Biochemist: The target is a DUF1425 domain-containing protein from bacteria, and the binder is a nanobody. Both are numbered sequentially along the chain.
Target sequence: MNKGLVLACLLLGLSACAPHTGGIMISSTGEVRVDNGSFHSDVDVSAVTTQAEAGFLRARGTIISKSPKDQRLQYKFTWYDINGATVEDEGVSWKSLKLHGKQQMQVTALSPNATAVRCELYVREAISN
Starting nanobody: QVQLVESGGGLVQAEGSLRLSCLVSGDFSGYYNMGWYRQAPGKQREFVARISFSGRTYYADSVRGRFTISKDNSKKTLYLQMGSLQPEDTAVYYCRLAGFHDYWGQGTQVTVSS

In silico complex, binder last:
């Protein structure tokens, strides 16, 4: 008796490829990661800096278009304490940004609390919906 | 799409050891920060350990010296070796990948009896 050819299927192997993602990360300590070189040919991100502000840290970075076309991007800052633990990360949302061709735009964030000592800026292609 | 499946949880005596595994399915590049979090009943989820995409490891003070995070890219698996377990380590343990996207597993229960 067949066990059923059921099919087990493979339905899954097709559970949809994730949307193609392009992204750049730069940390306040200078670490850089690029997820997709094609994205990097169109978008660049400056060094990320932090400054003390009333017991918190203010981060700044600049997102730069290298393309003549408009781009819909998202960005997020993630923060870490001295132990490398994430600081209030679950409540942080991606922010949307439209960047016209060859424009650049500074983005900033204030750390969620006084325990943060460094951050990472993530920039990615906007994900629909 | 990336999915995370934890395994290796269970009941263990105090001072015992347990190894958790997190299998990553889908396209896994290794460009994510990978970590473990835990949530005891009635408490907020808390950070346990993280391994960055560069391989540097970080630990919560409460587990430093007792737990070791590691990964095996060829098996697409993240590990948490837990030693000297105590009743206060009892929680649901979650695997997380964070970076250009944020993925969580469904959790695995660890119960440490005295």
């Amino acid at each position: 008796m067949n066990k059923g050819l059921v099919l087990a299927c493979l339905l899954l192997g097709l559970s949809a490829c994730a949307p193609h993602t392009g992204g750049i990360m730069i940390s306040s300590t200078g670490e850089v990661r690029v997820d997709n070189g094609s994205f990097h040919s169109d978008v660049d991100v400056s060094a990320v800096t932090t400054q003390a502000e009333a017991g918190f840290l203010r981060a700044r970075g600049t997102i730069i278009s290298k393309s003549p076309k408009d781009q819909r991007l998202q960005y997020k800052f993630t923060w870490y304490d001295i132990n490398g633990a994430t600081v209030e990360d679950e409540g942080v949302s991606w922010k949307s940004l439209k960047l016209h061709g060859k424009q650049q735009m500074q983005v900033t964030a204030l750390s969620p609390n006084a325990t943060a000592v460094r951050c990472e800026l993530y920039v990615r292609e906007a994900i629909s919906n | 799409q990336v999915q995370l499946v934890e395994s290796g949880g269970g009941l263990v005596q105090a001072e015992g050891s347990l190894r958790l595994s997190c299998l990553v399915s889908g396209d896994f590049s290794g460009y994510y920060n990978m970590g473990w979090y835990r949530q005891a009943p009635g408490k907020q989820r808390e950070f346990v350990a993280r391994i960055s995409f560069s391989g540097r490891t970080y630990y919560a003070d409460s587990v430093r010296g007792r737990f070791t995070i590691s990964k095996d890219n060829s098996k697409k698996t993240l590990y948490l070796q837990m030693g000297s377990l105590q009743p206060e380590d009892t929680a649901v343990y979650y695997c997380r990948l964070a970076g250009f996207h944020d993925y969580w597993g469904q959790g695995t229960q660890v119960t440490v009896s005295s």
The structures and binding effects we discuss are plausible, but they are computed, not measured. Round 1 changes the starting design by p.Arg50Leu + p.Arg96Lys + p.His101Leu. True or false: this makes the nanobody a weaker predicted binder of the target?

Structural biologist: True, it is predicted to become weaker, so the starting design remains the running best. In it, Arg50 in CDR2 hydrogen-bonds to the backbone of the target's Gly84 and lies against Tyr80. In CDR3, Arg96 forms a salt bridge with the target's Asp89, and His101 rests against Thr21 and Ile127. The variant's modelled placement is unreliable, so its new contacts can't be read. One likely factor is that leucine at 50 cannot make arginine's hydrogen bond.

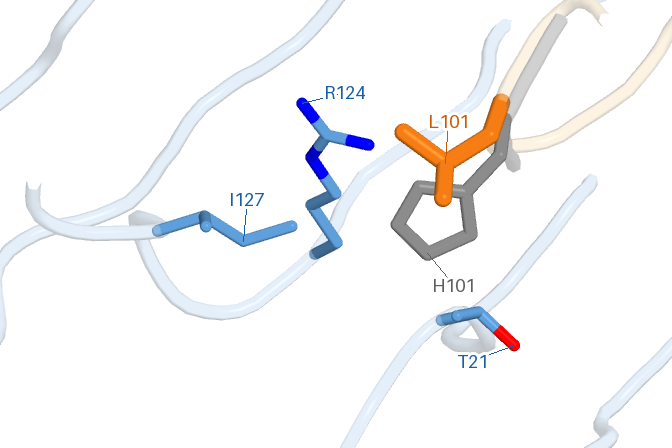
Close-up of p.His101Leu, with the old side chain in gray, the new one in orange and the target's Thr21, Arg124 and Ile127 in blue. Only one of the repeated predictions is pictured each time, with dashes for its possible hydrogen bonds; the description keeps to bonds found in a majority of the models.

Biochemist: Round 2 tries p.Tyr31Phe + p.Ala98Trp + p.His101Ala. Does this variant bind the target more tightly than the running best does, by prediction?

Structural biologist: Yes, far more tightly in the predictions, and all three mutations are carried forward. In CDR3, Ala98 only grazes the target's Tyr122, whereas Trp98 hydrogen-bonds to Tyr80 and covers Thr86. The other two give up contacts: Phe31 in CDR1 no longer rests steadily on Arg33, and Ala101 leaves Thr21 and Ile127. Tryptophan's large aromatic surface probably helps, but the round doesn't separate the three.

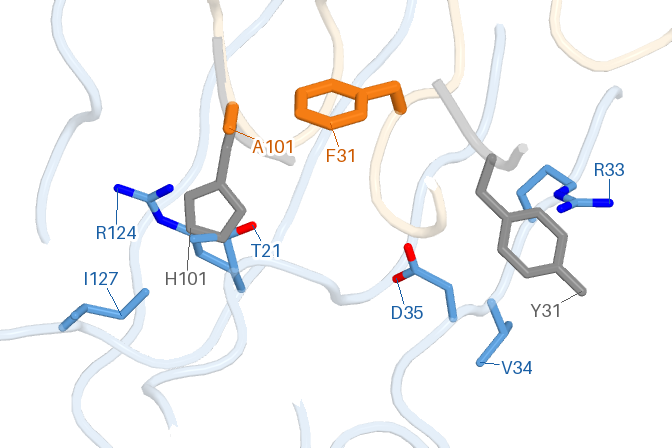
Close-up of p.His101Ala and p.Tyr31Phe, with the target's Thr21, Arg33, Val34, Asp35, Arg124 and Ile127.

Biochemist: Round 3 adds p.Gly30Arg + p.Arg56Ser. Does it leave the predicted affinity intact?

Structural biologist: Yes, the predicted affinity is about the same, and the running best stays. Gly30 in CDR1 has only slight contact with the target's Asp35. Arg30 forms a salt bridge with it and hydrogen-bonds to Thr21. Position 56 in CDR2 has no steady contact before or after. Meanwhile, the binder's Phe53 loses Met25 and Glu31, and its Phe100 loses Gly22, which may offset the new charge pairing.

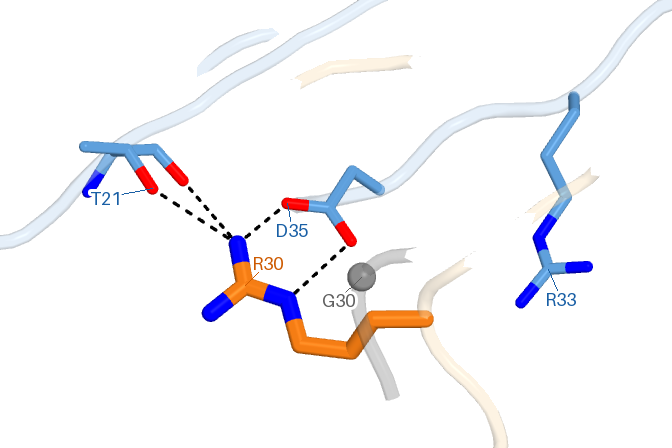
Close-up of p.Gly30Arg, with the target's Thr21, Arg33 and Asp35.

Biochemist: Round 4 moves to the middle of CDR3 with p.Gly99Asn + p.Phe100Leu. True or false: the nanobody becomes a weaker predicted binder?

Structural biologist: True, much weaker by prediction, and the running best stays. Phe100 lies across the target's Gly22, Gly23, Ile24, Met25, Asp35 and Tyr122. Leu100 keeps only Gly23 and Asp35 from that set, along with the backbone hydrogen bond to Arg124. Asn99 gains packing against Tyr122, where Gly99 made only light contact. Leucine's smaller, non-aromatic side chain probably covers this patch less well, though Asn99 may share the blame.

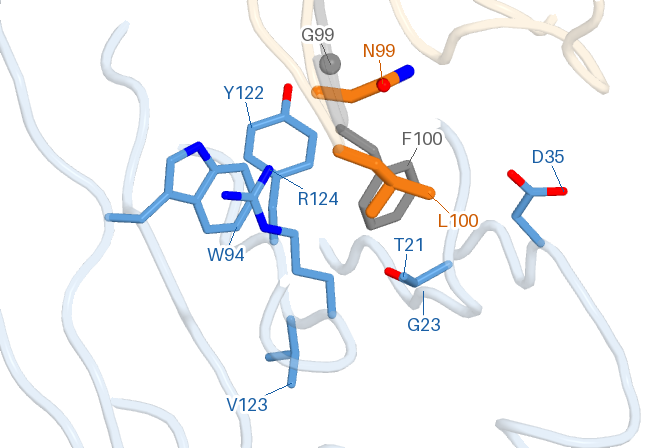
Close-up of p.Phe100Leu and p.Gly99Asn, with the target's Thr21, Gly23, Asp35, Trp94, Tyr122, Val123 and Arg124.

Biochemist: Round 5 is p.Gly30Arg + p.Asn33Asp + p.Phe53Tyr. Is the variant predicted to bind more tightly than the running best?

Structural biologist: Yes, more tightly in the predictions, and all three mutations join the running best. In CDR1, Asn33 hydrogen-bonds to the target's Tyr80, Glu120 and Tyr122, while Asp33 forms a salt bridge with Arg33. In CDR2, Tyr53 keeps Arg33 and gains a hydrogen bond to Glu31, but loses Met25. Arg30 finds no steady partner this time. A negative charge facing the target's Arg33 is a plausible contributor, not an isolated one.

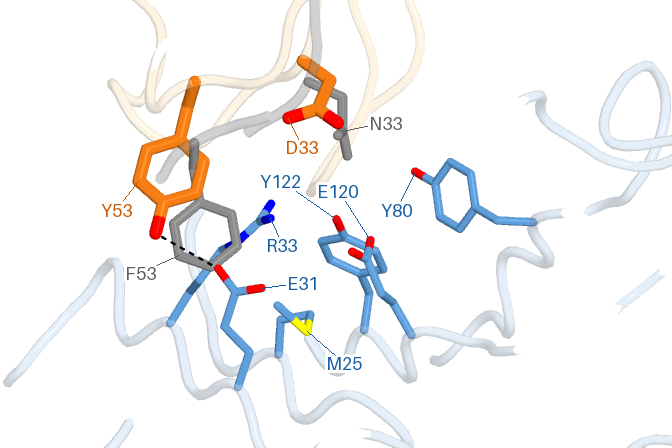
Close-up of p.Phe53Tyr and p.Asn33Asp, with the target's Met25, Glu31, Arg33, Tyr80, Glu120 and Tyr122.

Biochemist: Round 6 stays in CDR2 with p.Ser52Thr + p.Arg56Ser. Does that leave the predicted affinity intact?

Structural biologist: Yes, it is essentially unchanged in the predictions, and the running best stays. Neither position has a steady target contact, before or after. That fits the flat result: these side chains seem to have little direct part in binding.

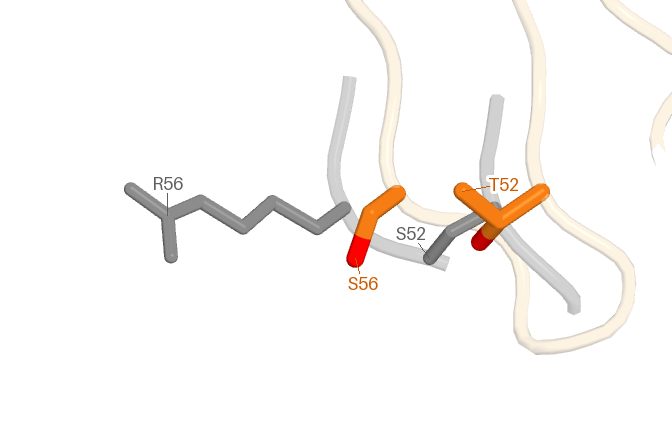
Close-up of p.Ser52Thr and p.Arg56Ser, with no target residue close enough to be drawn.

Biochemist: Round 7 brings p.Tyr58Phe + p.Phe100Tyr + p.Ala101Tyr. True or false: it makes the nanobody a weaker predicted binder?

Structural biologist: True, it is predicted to be weaker, and the running best stays. Yet the contacts look richer. Phe58 in CDR2 still rests on the target's Gly84. In CDR3, Tyr100 keeps most of phenylalanine's packing and adds hydrogen bonds to the backbones of Met25 and Arg33. Tyr101 reaches His20, Thr21 and Arg124, where Ala101 made only light contact. The contacts don't explain the loss.

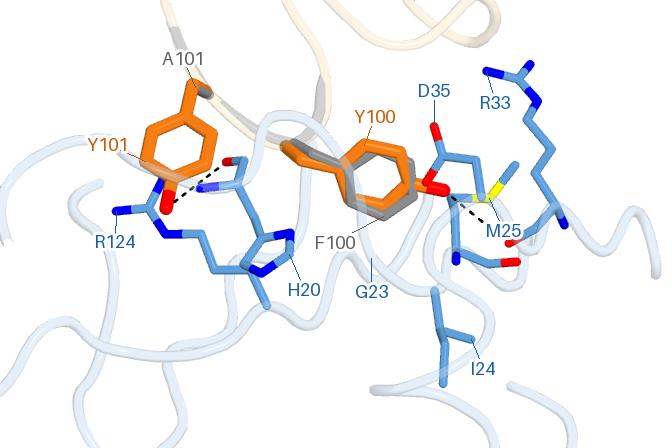
Close-up of p.Phe100Tyr and p.Ala101Tyr, with the target's His20, Gly23, Ile24, Met25, Arg33, Asp35 and Arg124.

Biochemist: Round 8 combines p.Phe31Tyr + p.Tyr53Phe + p.Trp98His. Does this variant bind more tightly than the running best, by prediction?

Structural biologist: No, less tightly in the predictions, so the running best stays. Trp98 gives up its hydrogen bond to the target's Tyr80 and its cover over Thr86, and His98 meets Thr78 instead. Phe53 keeps Arg33 but loses the hydrogen bond to Glu31. Tyr31 still lies against Arg33 and Asp35, without the earlier backbone hydrogen bond to Arg33. Histidine's smaller ring may be a poor replacement for tryptophan, but three changes are mixed here.

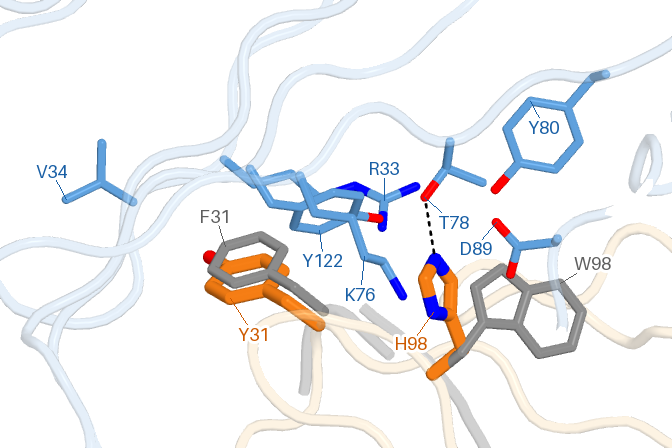
Close-up of p.Trp98His and p.Phe31Tyr, with the target's Arg33, Val34, Lys76, Thr78, Tyr80, Asp89 and Tyr122.

Biochemist: Round 9 goes back to CDR3 with p.Phe100His + p.Ala101Asp. Is the predicted affinity left intact?

Structural biologist: No, it drops sharply in the predictions, and the running best stays. Phe100 covers a broad stretch of the target, from Thr21 to Met25 plus Asp35 and Tyr122, while Ala101 only brushes Trp94 and Arg124. The variant has no dependable modelled placement. Histidine is smaller and more polar than phenylalanine, which may suit that broad contact poorly, though Asp101 could also contribute.

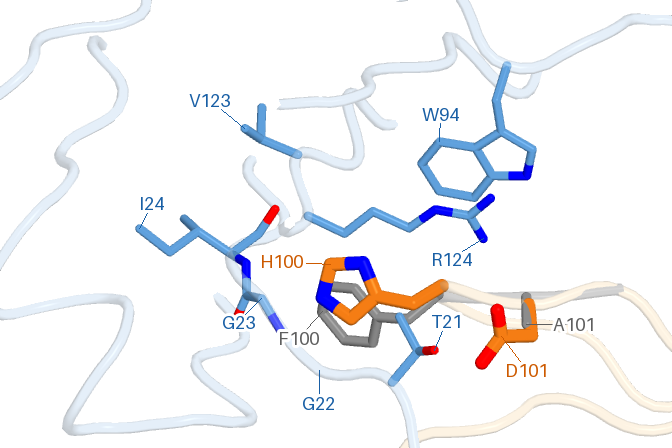
Close-up of p.Phe100His and p.Ala101Asp, the variant laid onto the earlier design's pose, with the target's Thr21, Gly22, Gly23, Ile24, Trp94, Val123 and Arg124.

Biochemist: Round 10 is p.Phe28Val + p.Tyr59Val + p.Gly99Leu. True or false: the nanobody becomes a weaker predicted binder?

Structural biologist: True, much weaker by prediction, and the running best stays. Position 28 in CDR1 has no steady contact either way, and Val59 in CDR2 loses only a light touch on the target's Asn83. Leu99 actually gains packing against Tyr122. Nothing in these contacts accounts for so large a drop.

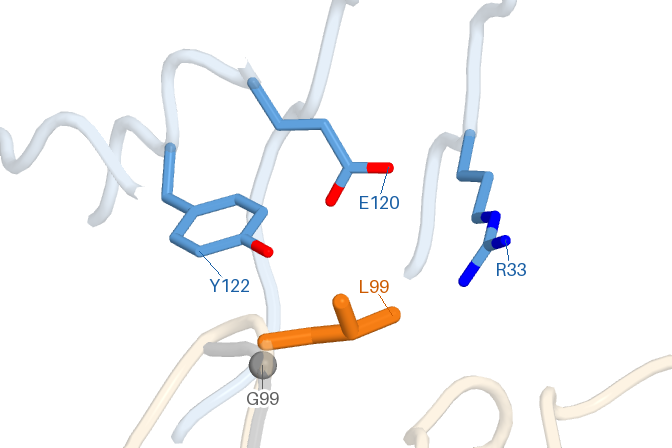
Close-up of p.Gly99Leu, with the target's Arg33, Glu120 and Tyr122.

Biochemist: Round 11 tries p.Asp33Val + p.Arg96Phe + p.Phe100Leu. Is it predicted to bind more tightly than the running best?

Structural biologist: No, far less tightly in the predictions, and the running best stays. Asp33 pairs with the target's Arg33, and Arg96 with its Asp89. Valine and phenylalanine carry no charge, so neither salt bridge can survive, a likely part of the loss. Leu100 also replaces the broad aromatic contact. The model gives no trustworthy pose to show more.

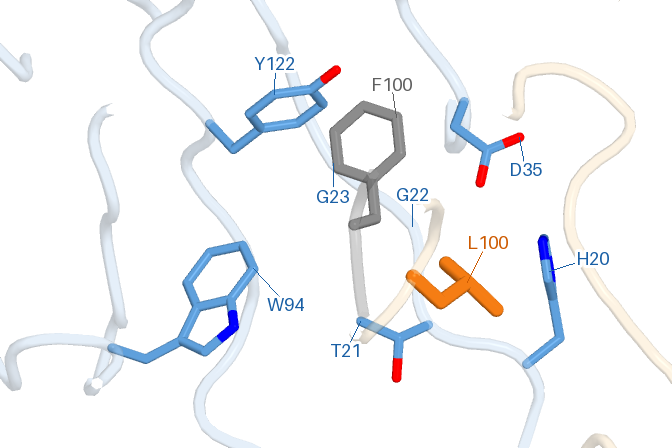
Close-up of p.Phe100Leu, the variant laid onto the earlier design's pose, with the target's His20, Thr21, Gly22, Gly23, Asp35, Trp94 and Tyr122.

Biochemist: Round 12 is all in CDR1: p.Asp27Arg + p.Ser29Asn + p.Asp33Glu. Does the predicted affinity stay intact?

Structural biologist: Yes, it is about the same in the predictions, and the running best stays. Glu33 keeps the salt bridge to the target's Arg33, and Asn29 keeps serine's hydrogen bond to Asp35. Arg27 rests more fully on His20 than Asp27 does. Preserved charge at 33 and polarity at 29 probably explain the small effect.

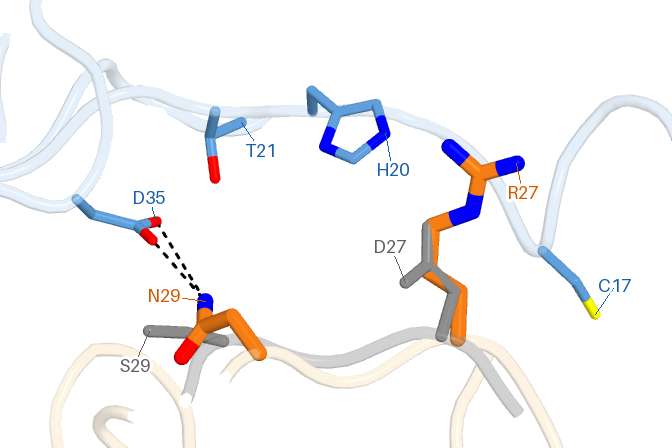
Close-up of p.Ser29Asn and p.Asp27Arg, with the target's Cys17, His20, Thr21 and Asp35.

Biochemist: Round 13 has p.Ser29Leu + p.Gly99Asn + p.Phe100Tyr. True or false: this makes a weaker predicted binder?

Structural biologist: True, much weaker by prediction, and the running best stays. Ser29 hydrogen-bonds to the target's Asp35, which leucine's side chain cannot do. Gly99 lightly touches Trp94 and Tyr122, next to Phe100's broad contact. No new contacts can be trusted in this model, so the lost hydrogen bond is only one possible reason.

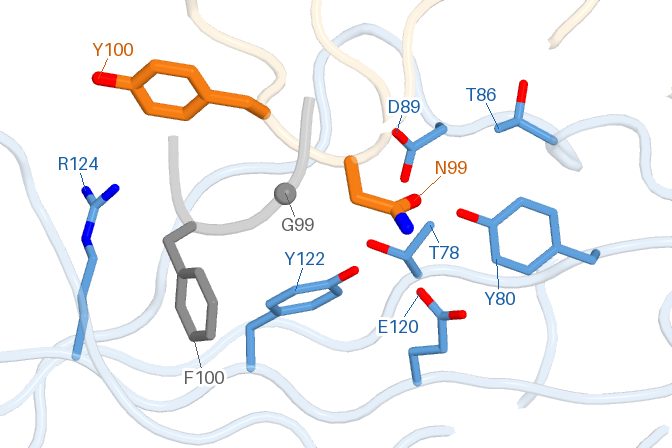
Close-up of p.Phe100Tyr and p.Gly99Asn, the variant laid onto the earlier design's pose, with the target's Thr78, Tyr80, Thr86, Asp89, Glu120, Tyr122 and Arg124.

Biochemist: Round 14 pairs p.Tyr32Ala in CDR1 with p.Arg56Ser in CDR2. Does the variant bind more tightly than the running best, by prediction?

Structural biologist: Yes, more tightly in the predictions, and both mutations are carried forward. Tyr32 only skims the target's Thr21, and Ala32 has no steady contact; position 56 has none either way. The changes appear elsewhere. The binder's Asp27 hydrogen-bonds to His20, Asp102 to Trp94, and Phe100 reaches Arg33, while Asp33 loses its salt bridge. The smaller alanine may let the loops settle differently, but that is a guess.

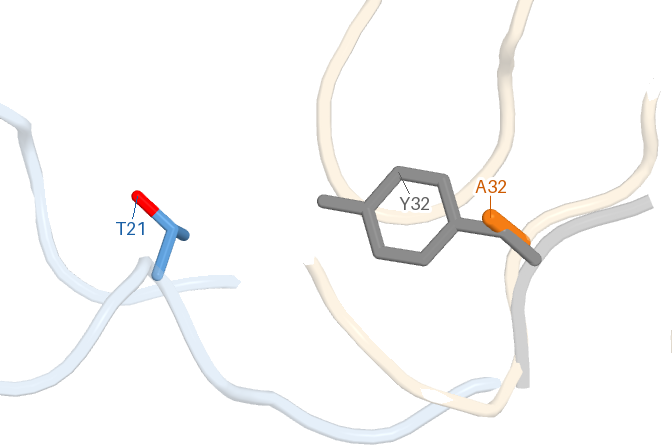
Close-up of p.Tyr32Ala, with the target's Thr21.

Biochemist: Round 15 makes p.Asp27His + p.Arg50Leu + p.Phe100Val. Is the predicted affinity left intact?

Structural biologist: No, it falls sharply in the predictions, and the running best stays. Asp27 hydrogen-bonds to the target's His20, Arg50 to the backbone of Gly84, and Phe100 covers the Gly22 to Met25 stretch. The variant's pose is too uncertain to read. Valine is much smaller than phenylalanine and leucine cannot replace arginine's hydrogen bond, so both are suspects.

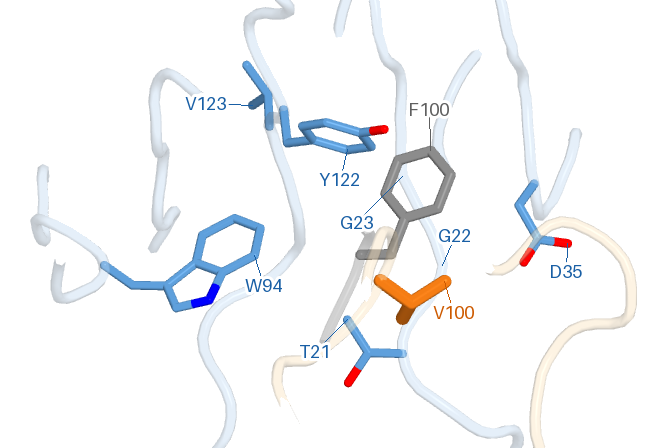
Close-up of p.Phe100Val, the variant laid onto the earlier design's pose, with the target's Thr21, Gly22, Gly23, Asp35, Trp94, Tyr122 and Val123.

Biochemist: Round 16 is p.Tyr53Glu + p.Gly99Leu. True or false: the nanobody becomes a weaker predicted binder?

Structural biologist: True, much weaker by prediction, and the running best stays. Tyr53 rests on the target's Arg33, but Glu53 only grazes it, despite the opposite charge. Leu99 gains nothing firm. Phe100 loses Arg33 and Asp102 loses Trp94. Asp33 regains its salt bridge to Arg33, but also sits near Glu120, where like charges may repel.

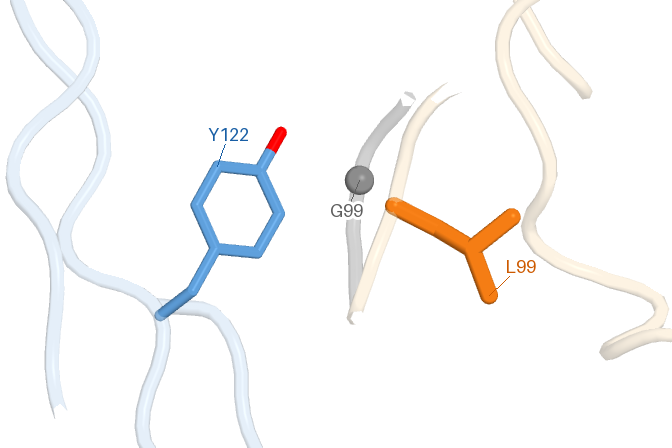
Close-up of p.Gly99Leu, with the target's Tyr122.

Biochemist: Round 17 takes p.Tyr58Asn + p.Gly99Met. Is it predicted to bind more tightly than the running best?

Structural biologist: No, less tightly in the predictions, and the running best stays. Asn58 keeps the target's Gly84 and gains Asn83, including a hydrogen bond to its backbone. Met99 lies against Met25, Arg33 and Tyr122, but Phe100 loses the last two, and Arg50 loses its hydrogen bond to Gly84. Methionine's bulk may be competing with Phe100 for the same surface.

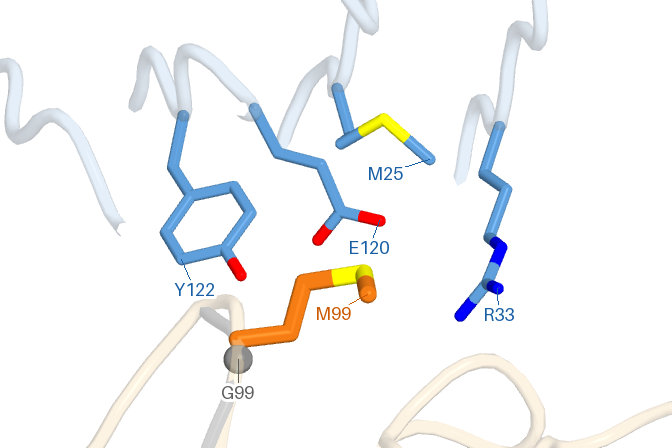
Close-up of p.Gly99Met, with the target's Met25, Arg33, Glu120 and Tyr122.

Biochemist: Round 18 is p.Phe31Gln + p.Trp98Gln + p.Asp102Phe. Does it leave the predicted affinity intact?

Structural biologist: No, it drops in the predictions, and the running best stays. Gln31 keeps the target's Arg33 and Asp35 and adds a hydrogen bond to the backbone of Val34. Gln98 keeps the hydrogen bond to Tyr80 but loses Thr86. Phe102 still rests on Lys76, without aspartate's salt bridge to it or hydrogen bond to Trp94. Lost charge at 102 and lost aromatic surface at 98 are both plausible causes.

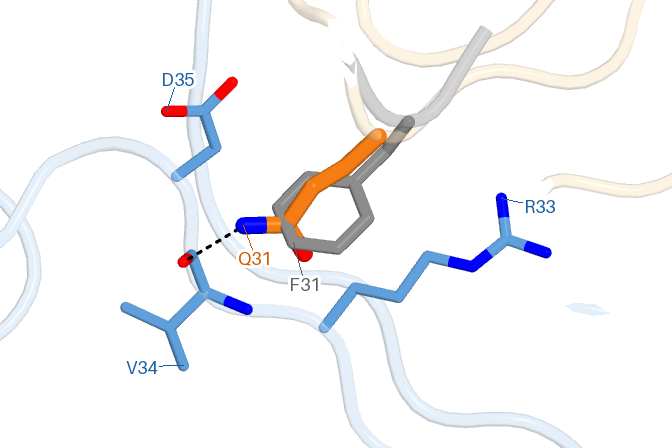
Close-up of p.Phe31Gln, with the target's Arg33, Val34 and Asp35.

Biochemist: Which design finishes as the overall best?

Structural biologist: The one from round 14, predicted to bind far better than the start. It carries p.Gly30Arg + p.Tyr31Phe + p.Tyr32Ala + p.Asn33Asp + p.Phe53Tyr + p.Arg56Ser + p.Ala98Trp + p.His101Ala.
Final nanobody: QVQLVESGGGLVQAEGSLRLSCLVSGDFSRFADMGWYRQAPGKQREFVARISYSGSTYYADSVRGRFTISKDNSKKTLYLQMGSLQPEDTAVYYCRLWGFADYWGQGTQVTVSS

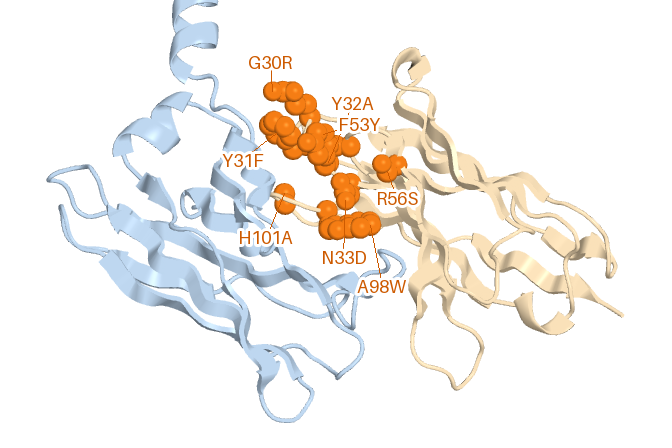
The whole final complex, with the target in pale blue, the binder in pale orange and the side chains that differ from the start as orange spheres.

Biochemist: So what does this target want from a binder?

Structural biologist: The predictions favor a CDR3 centred on Phe100, spread over the target's Gly22 to Met25 stretch, Asp35 and Tyr122. Leucine, tyrosine, histidine and valine there all came in losing rounds, though always with companions. Beside it, they favor keeping Gly99, since asparagine, leucine and methionine fared no better, and a large aromatic Trp98 by Tyr80 and Thr86. Arg96 suits Asp89, and Asp102 suits Lys76 and Trp94.

In CDR2, they favor Arg50 near Tyr80 and Gly84, and Tyr53 against Arg33. In CDR1, an acid at 33 and a small polar residue at 29 look suitable, while position 32 seems to tolerate alanine. Position 56 appears free to vary. What to avoid, on these predictions, is shrinking Phe100, adding bulk at 99 or removing the charges at 96 and 102. Because most mutations were tested together, these are leanings, and extra contacts alone did not guarantee a better prediction.